Minibinder edits against 8-oxo-dGTP diphosphatase

The target is 8-oxo-dGTP diphosphatase from Rhodobacterales.

Target sequence: MMSKVLEPFHGSKIAILRHAEVLTLLRDDTPTIPFPNMWDLPGGGREGCESPFATVARELHEELAIKIDPSKIIHHRVYLNASALRVHFYVARWDNLSDAAIHLGDEGQAWTWMPIATFVTHEKAVPTFRERLHHAVNDLGITP

Starting binder: MKRGADVFEALDEEGRRVIVVRVRRTPDSPLYLNLLFERDGDEPELIDYFIGNEPNSLIRPLGEVKNFDDLITDEEAEEIFDEIL

Here is the predicted structure of the unmutated complex.
């Protein structure tokens, strides 16, 4: 049983919600990466033997200089990416996260709070994360 | 198990019949870990899991079931919570 829950995973992403907004990152505008110049959610690939939550916690610290604890998580599920690799998707509620605590790291062009309703329909947001956030807020009973 | 679990049959998002074991990490937590076991056979297999609160649209309950109260222990549930949270 436990081996199926702890199966290898490729990466983790997190939608951090503050009231009706989601914390987003604008990807670098370079042709050498997927989805250049598109709005993305924090997260990335697994490093070493870290857990799925440790992966998103590390990425949040690297990308935005914030530290999250698990008590803020309100939703989690596993998806398969286009390569049939396991990826974890988290949603957190963090209504008291201050803009002053957020500092863009070395990657990406910008960060912003975006209305959830805007992100899930945004033509320049990464399509899979639009879909996954939309499913999660429906599951949570949150009206975008 | 001492954690207090709801055990019921349901349809998952794909329409498969599953046994759901639904547990909270603490009695006061609004969050449920939902463990989906394949219904058929002598040893039901875990095929999916997710954490959410109510309401939840990922499963459609069909009713309570008996004889599946030992699919997961309190210790195993806590290990899953520790891994994903």
């Amino acid at each position: 049983m436990m081996s199926k829950v702890l199966e290898p995973f490729h990466g983790s992403k997190i939608a951090i919600l503050r009231h009706a907004e989601v914390l987003t990152l604008l990807r670098d505008d370079t042709p050498t990466i997927p989805f250049p110049n598109m709005w993305d959610l924090p997260g990335g690939g697994r490093e070493g033997c870290e857990s799925p939550f440790a992966t998103v916690a590390r990425e949040l610290h690297e990308e935005l200089a914030i530290k999250i604890d698990p008590s803020k998580i309100i939703h989690h599920r596993v998806y398969l990416n286009a390569s049939a690799l396991r990826v974890h998707f988290y949603v957190a509620r963090w209504d008291n996260l201050s803009d002053a605590a957020i500092h863009l790291g070395d990657e990406g062009q910008a960060w912003t709070w975006m209305p959830i309703a805007t992100f899930v329909t945004h033509e320049k947001a990464v399509p899979t994360f639009r879909e996954r956030l939309h499913h999660a807020v429906n599951d949570l009973g949150i009206t975008p | 198990m001492k954690r207090g679990a709801d055990v019921f049959e349901a349809l998952d998002e794909e329409g498969r019949r599953v046994i759901v074991v639904r547990v909270r990490r603490t009695p006061d937590s609004p969050l449920y870990l939902n463990l989906l076991f394949e219904r058929d056979g002598d040893e039901p297999e875990l095929i999916d899991y997710f954490i959410g609160n109510e309401p939840n649209s990922l499963i459609r309950p069909l009713g309570e079931v008996k004889n599946f109260d030992d699919l997961i222990t309190d210790e195993e549930a806590e290990e899953i919570f520790d891994e994903i949270l």

Every structure here, and every gain, loss or tie, is computed rather than measured.

1. The first mutant applies N56->S to the starting binder, in a loop where the asparagine only grazes target D139. The modelled interface improves. S56 hydrogen-bonds to D139 and binder S57 gains a bond to it too, perhaps because the shorter side chain lets the loop settle against the carboxylate. This mutant becomes the reference, the best design so far, on which further edits are made.

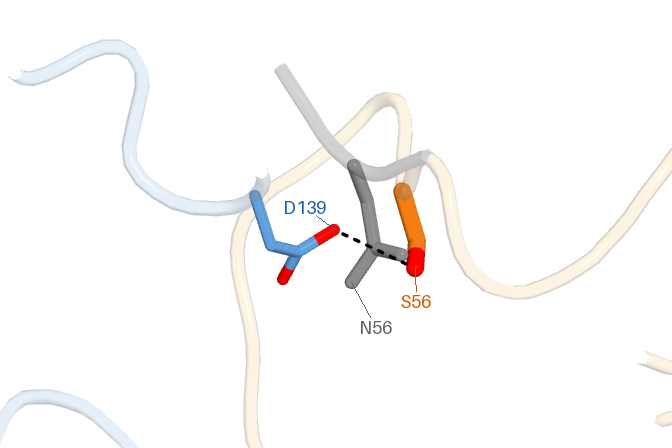
N56->S beside target D139, with the old side chain gray, the new one orange and target residues blue. Dashes in these pictures mark polar contacts in a single prediction; the discussion ignores those that don't recur across predictions.

2. I51->Q/E76->I changes a strand residue that rests on target H76 and pairs with its backbone, and a helix residue touching target M2. The mutant is strongly disfavored by the calculation. No reliable binding pose emerges. Polar glutamine may cover the strand pairing poorly, but the edits cannot be separated.

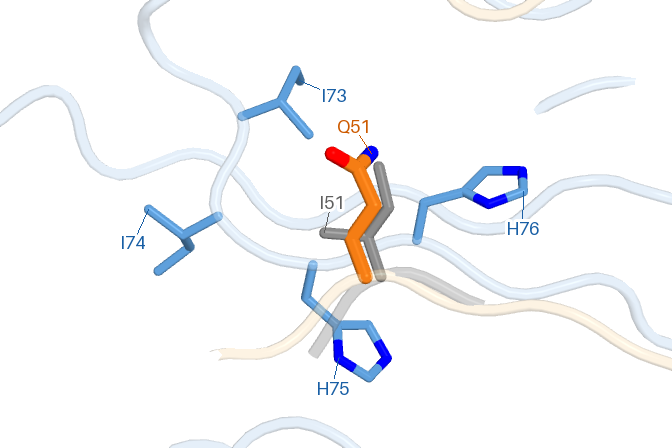
I51->Q overlaid on the reference pose, near target I73 to H76.

3. I51->L alone replaces the same isoleucine against target H76. The mutant is predicted to bind more tightly and becomes the reference. Leucine keeps both the packing and the backbone hydrogen bond, while binder L85 gains contact with target P70. Its different branching may fit better, though the local contacts do not explain the gain.

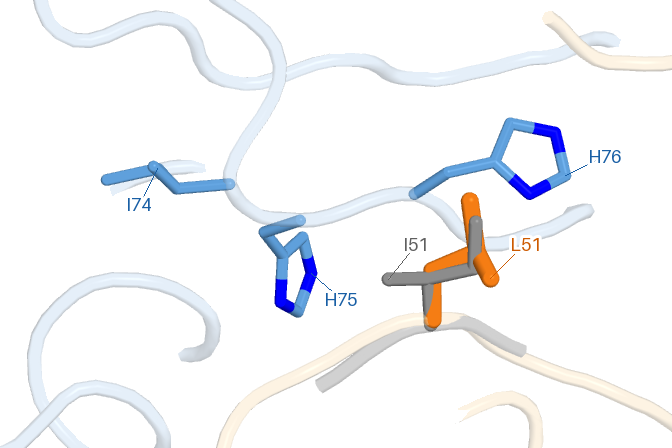
I51->L beside target I74, H75 and H76.

4. F37->D replaces a strand phenylalanine lying against target M1. The modelled interaction gets much weaker. Aspartate makes no lasting target contact, and a short, charged group is probably a poor substitute for a ring beside the nonpolar methionine.

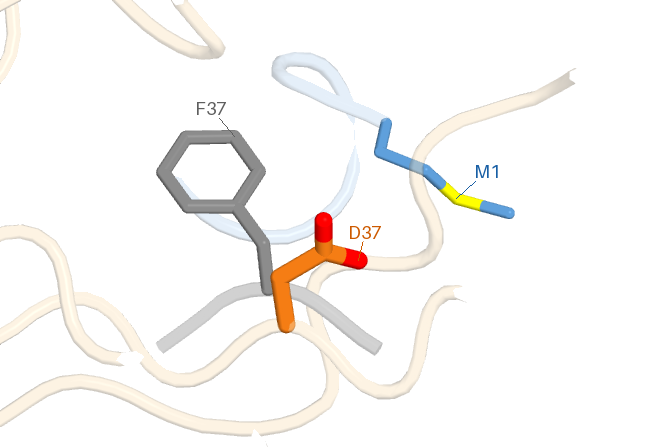
F37->D beside target M1.

5. E13->A/E76->H/E83->G replaces a loop glutamate salt-bridged to target R77 and two helix glutamates, the first touching target M2 and the second target L6 and P52. The mutant underperforms in silico. Binder H76 still reaches M2, but A13 loses the salt bridge and G83 only skims the surface. Either loss could matter, and glycine may also loosen the helix.

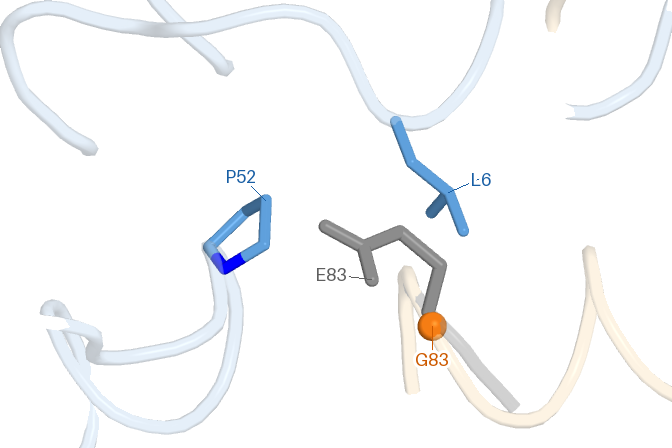
E83->G beside target L6 and P52.

6. Y49->A/N53->W/P55->N alters the pairing strand and the following loop. Y49 lies across target V5, H76 and V78, N53 touches target L140 and hydrogen-bonds to its backbone, and P55 grazes target D139. The modelled interface deteriorates sharply. A49 retains only slight contact with V5, W53 meets target I74 and L140 without the hydrogen bond, and N55 stays marginal. Binder F37 and E76 also lose target M1 and M2. Removing the broad tyrosine ring is a plausible cause, though not an isolated one.

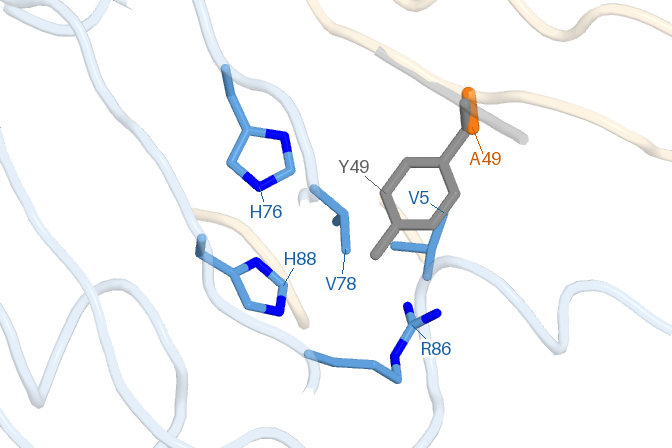
Y49->A near target V5, H76 and V78.

7. L85->F enlarges the binder's terminal residue, which sits on target P70 and I73. Predicted binding is weaker. Phenylalanine keeps both partners, and binder E83 even gains a salt bridge to target R86 and contact with target H88, so the contacts leave the decline unexplained.

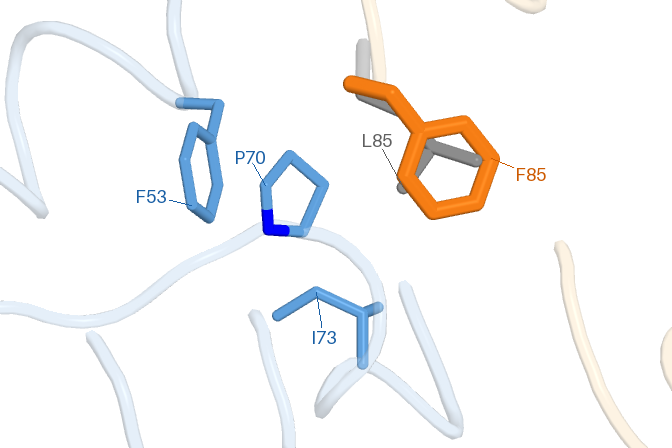
L85->F near target F53, P70 and I73.

8. L51->I/S56->N/L58->E reverses the accepted edits facing target H76 and D139, and replaces a loop leucine resting on target R77 and D139. This mutant underperforms by a wide margin in silico. I51 keeps the strand pairing, but N56 loses D139, as does the backbone of binder S57. E58 forms a salt bridge with R77 while sitting close to the negative D139. Repulsion there may add to the cost of the reversions.

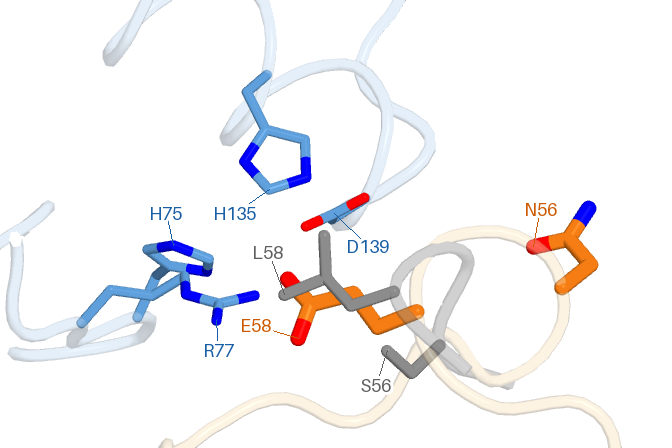
L58->E and S56->N near target R77, H135 and D139.

9. E38->K/E83->Y changes a strand residue with no stable target contact and the helix residue on target L6 and P52. The calculation favors the mutant, and both edits enter the reference. K38 stays off the target, whereas Y83 spreads over target V5, L6, S51 and P52. Binder L46 gains target K4, and binder E76 loses target M2. The ring probably suits this largely nonpolar patch better than a carboxylate, although a contribution from K38 cannot be excluded.

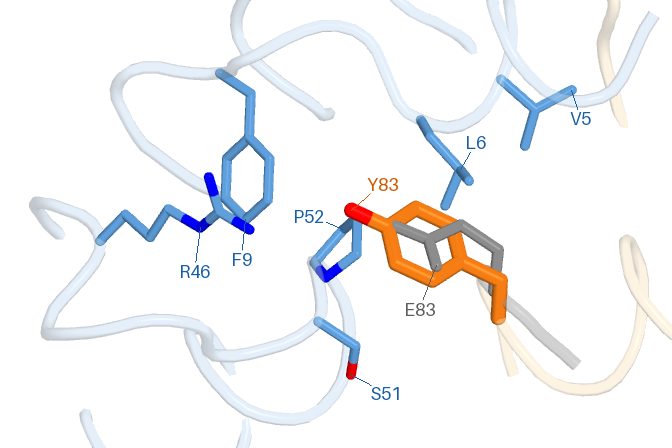
E83->Y near target V5, L6, S51 and P52.

10. E13->Q/F50->L/I84->K edits the salt bridge to target R77, a strand ring against that arginine, and a helix residue that touches target H76 and hydrogen-bonds through its backbone to target Y90. The mutant is predicted to bind far more weakly. It cannot be placed on the target with confidence. Burying a lysine or loosening the hold on R77 could each be responsible.

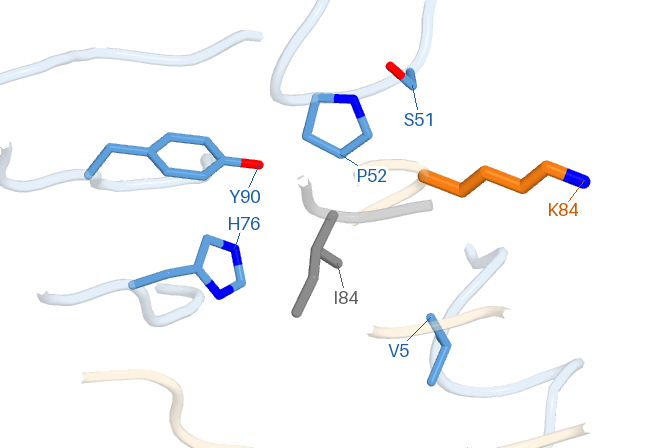
I84->K overlaid on the reference pose, near target V5, H76 and Y90.

11. L31->V/L51->I/N53->G changes residues touching target I74, H76 and L140, respectively. The modelled interaction is about as strong as before, so the reference stands. V31 keeps I74, I51 adds packing and a backbone hydrogen bond to target H75, and the G53 backbone bonds to target D139. Binder F50 and L85 lose target R77 and P70, so gains and losses may cancel.

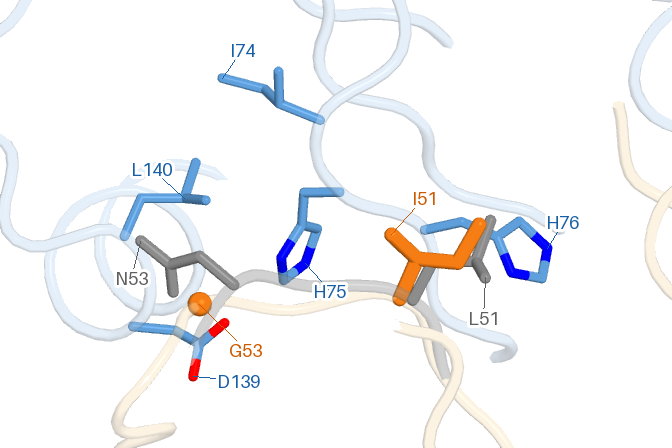
L51->I and N53->G near target H75, H76, D139 and L140.

12. L31->V/D48->F/N53->P revisits the contacts with target I74 and L140, and replaces a strand aspartate that brushes target K4 and R77. The mutant outperforms the reference in silico, and all three edits are carried forward. V31 holds I74, F48 lies against R77, P53 touches target D139 and L140, and binder I80 gains target M1. Added nonpolar packing probably outweighs the lost N53 hydrogen bond, but no single edit can be credited.

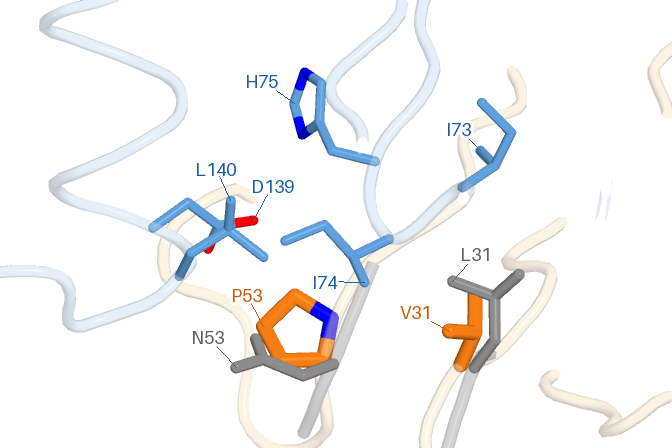
N53->P and L31->V near target I74, D139 and L140.

13. V20->A/F48->D/A77->I removes the new ring from target R77 and changes two residues without stable target contacts. The calculation shows no clear preference, and the reference is kept. A20 and I77 remain off the target, D48 hardly reaches R77, and binder F50 loses that arginine. This suggests F48 is dispensable, unless the other edits compensate.

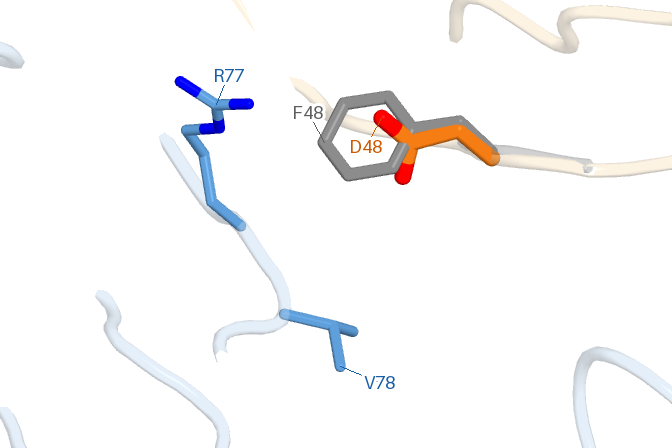
F48->D beside target R77 and V78.

14. D69->S alters a loop residue that has no persistent partner on the target. Predicted binding is essentially unchanged, and the edit is not adopted. Serine finds no partner either, which probably explains the tolerance.

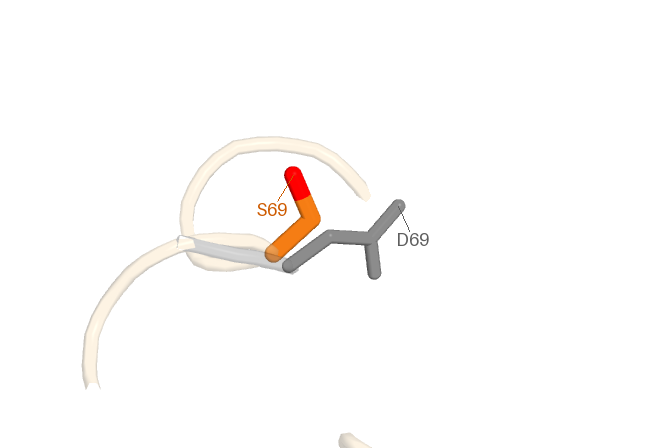
D69->S, with no target residue close enough to draw.

15. F37->W/L46->W/E79->Y puts larger rings at strand positions 37 and 46, both on target M1 with L46 also on target K4, and at a helix position touching target M2. The calculation heavily disfavors the mutant. No dependable pose results, possibly because the added bulk crowds the start of the target chain.

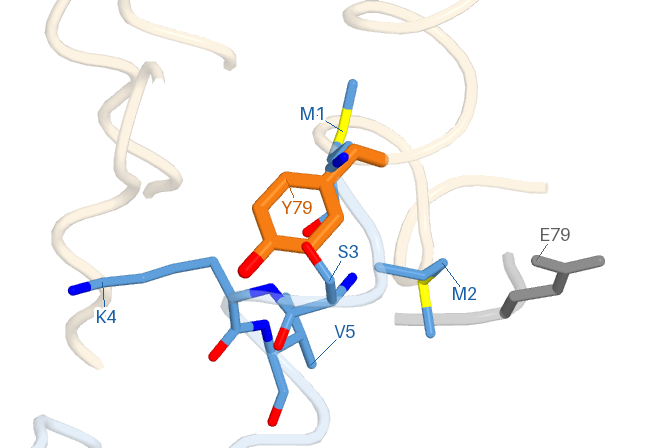
E79->Y overlaid on the reference pose, near target M1 to V5.

16. L46->W alone replaces the leucine against target M1 and K4. The modelled interaction becomes far weaker, again without a trustworthy pose. Tryptophan is probably too large here. It suffices for a loss like that of mutant 15, which leaves the effects of W37 and Y79 unknown.

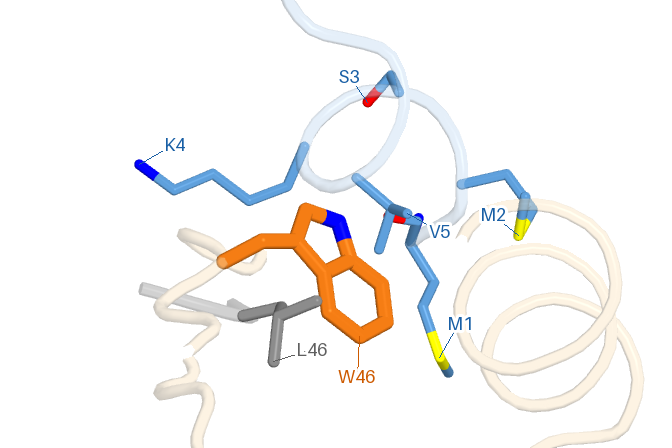
L46->W overlaid on the reference pose, near target M1 to V5.

17. F37->M/I84->V replaces the ring on target M1 and shortens the helix residue contacting target H76 and Y90. The modelled interface deteriorates greatly. V84 keeps its contacts, but M37 meets target M2 instead of M1, and binder L46, Y49 and P53 lose target K4, V78 and D139, respectively. Together with mutant 4, this suggests that F37 helps seat the binder, though the smaller valine may share the blame.

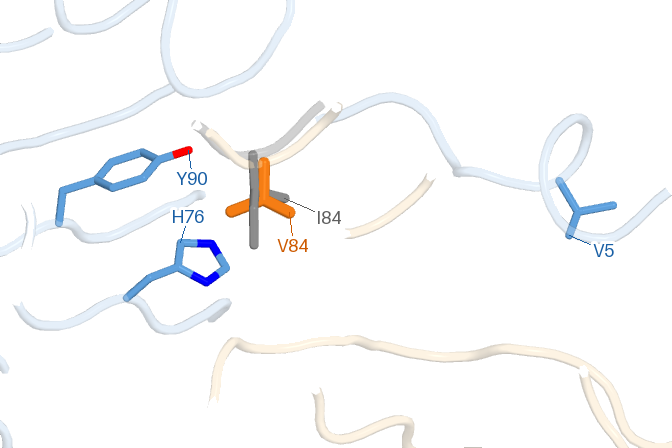
I84->V near target V5, H76 and Y90.

The best design overall is mutant 12, which is predicted to bind far more tightly than the start and has a confidently modelled interface. It carries L31->V/E38->K/D48->F/I51->L/N53->P/N56->S/E83->Y.

Final binder: MKRGADVFEALDEEGRRVIVVRVRRTPDSPVYLNLLFKRDGDEPELIFYFLGPEPSSLIRPLGEVKNFDDLITDEEAEEIFDYIL

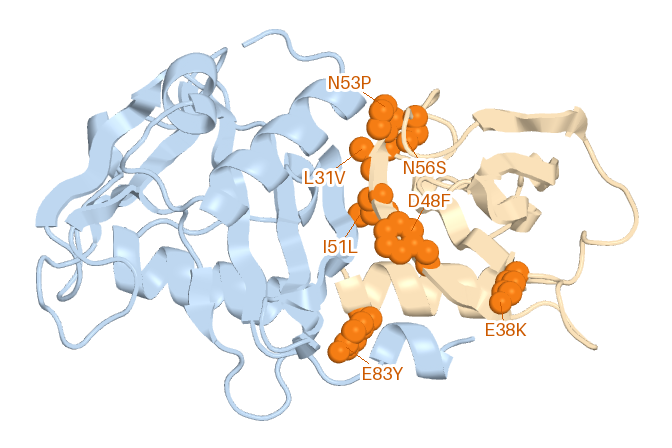
The final complex, with the target pale blue, the binder pale orange and side chains that differ from the start as orange spheres.

The predictions favor a binder that pairs a strand with the backbone of target H76 and surrounds it with nonpolar packing: leucine at binder position 51, a broad ring at 49 and isoleucine at 84. Around target M1 they favor phenylalanine at 37 and a leucine-sized residue at 46, and over target V5, L6 and P52, tyrosine at 83. Near target D139 and R77, the preferred combination is a small hydrogen-bonding serine at 56, proline at 53, uncharged leucine at 58 and a salt-bridging glutamate at 13. The preferences at 13, 49, 53, 58, 83 and 84 are less certain because they rest on combined edits.

The calculation disfavors aspartate at binder position 37, tryptophan at 46 and phenylalanine in place of leucine at 85. The combined mutants also argue against an acid at 58, polar or charged groups at 51 and 84, and stripping the side chains from 49 or 83.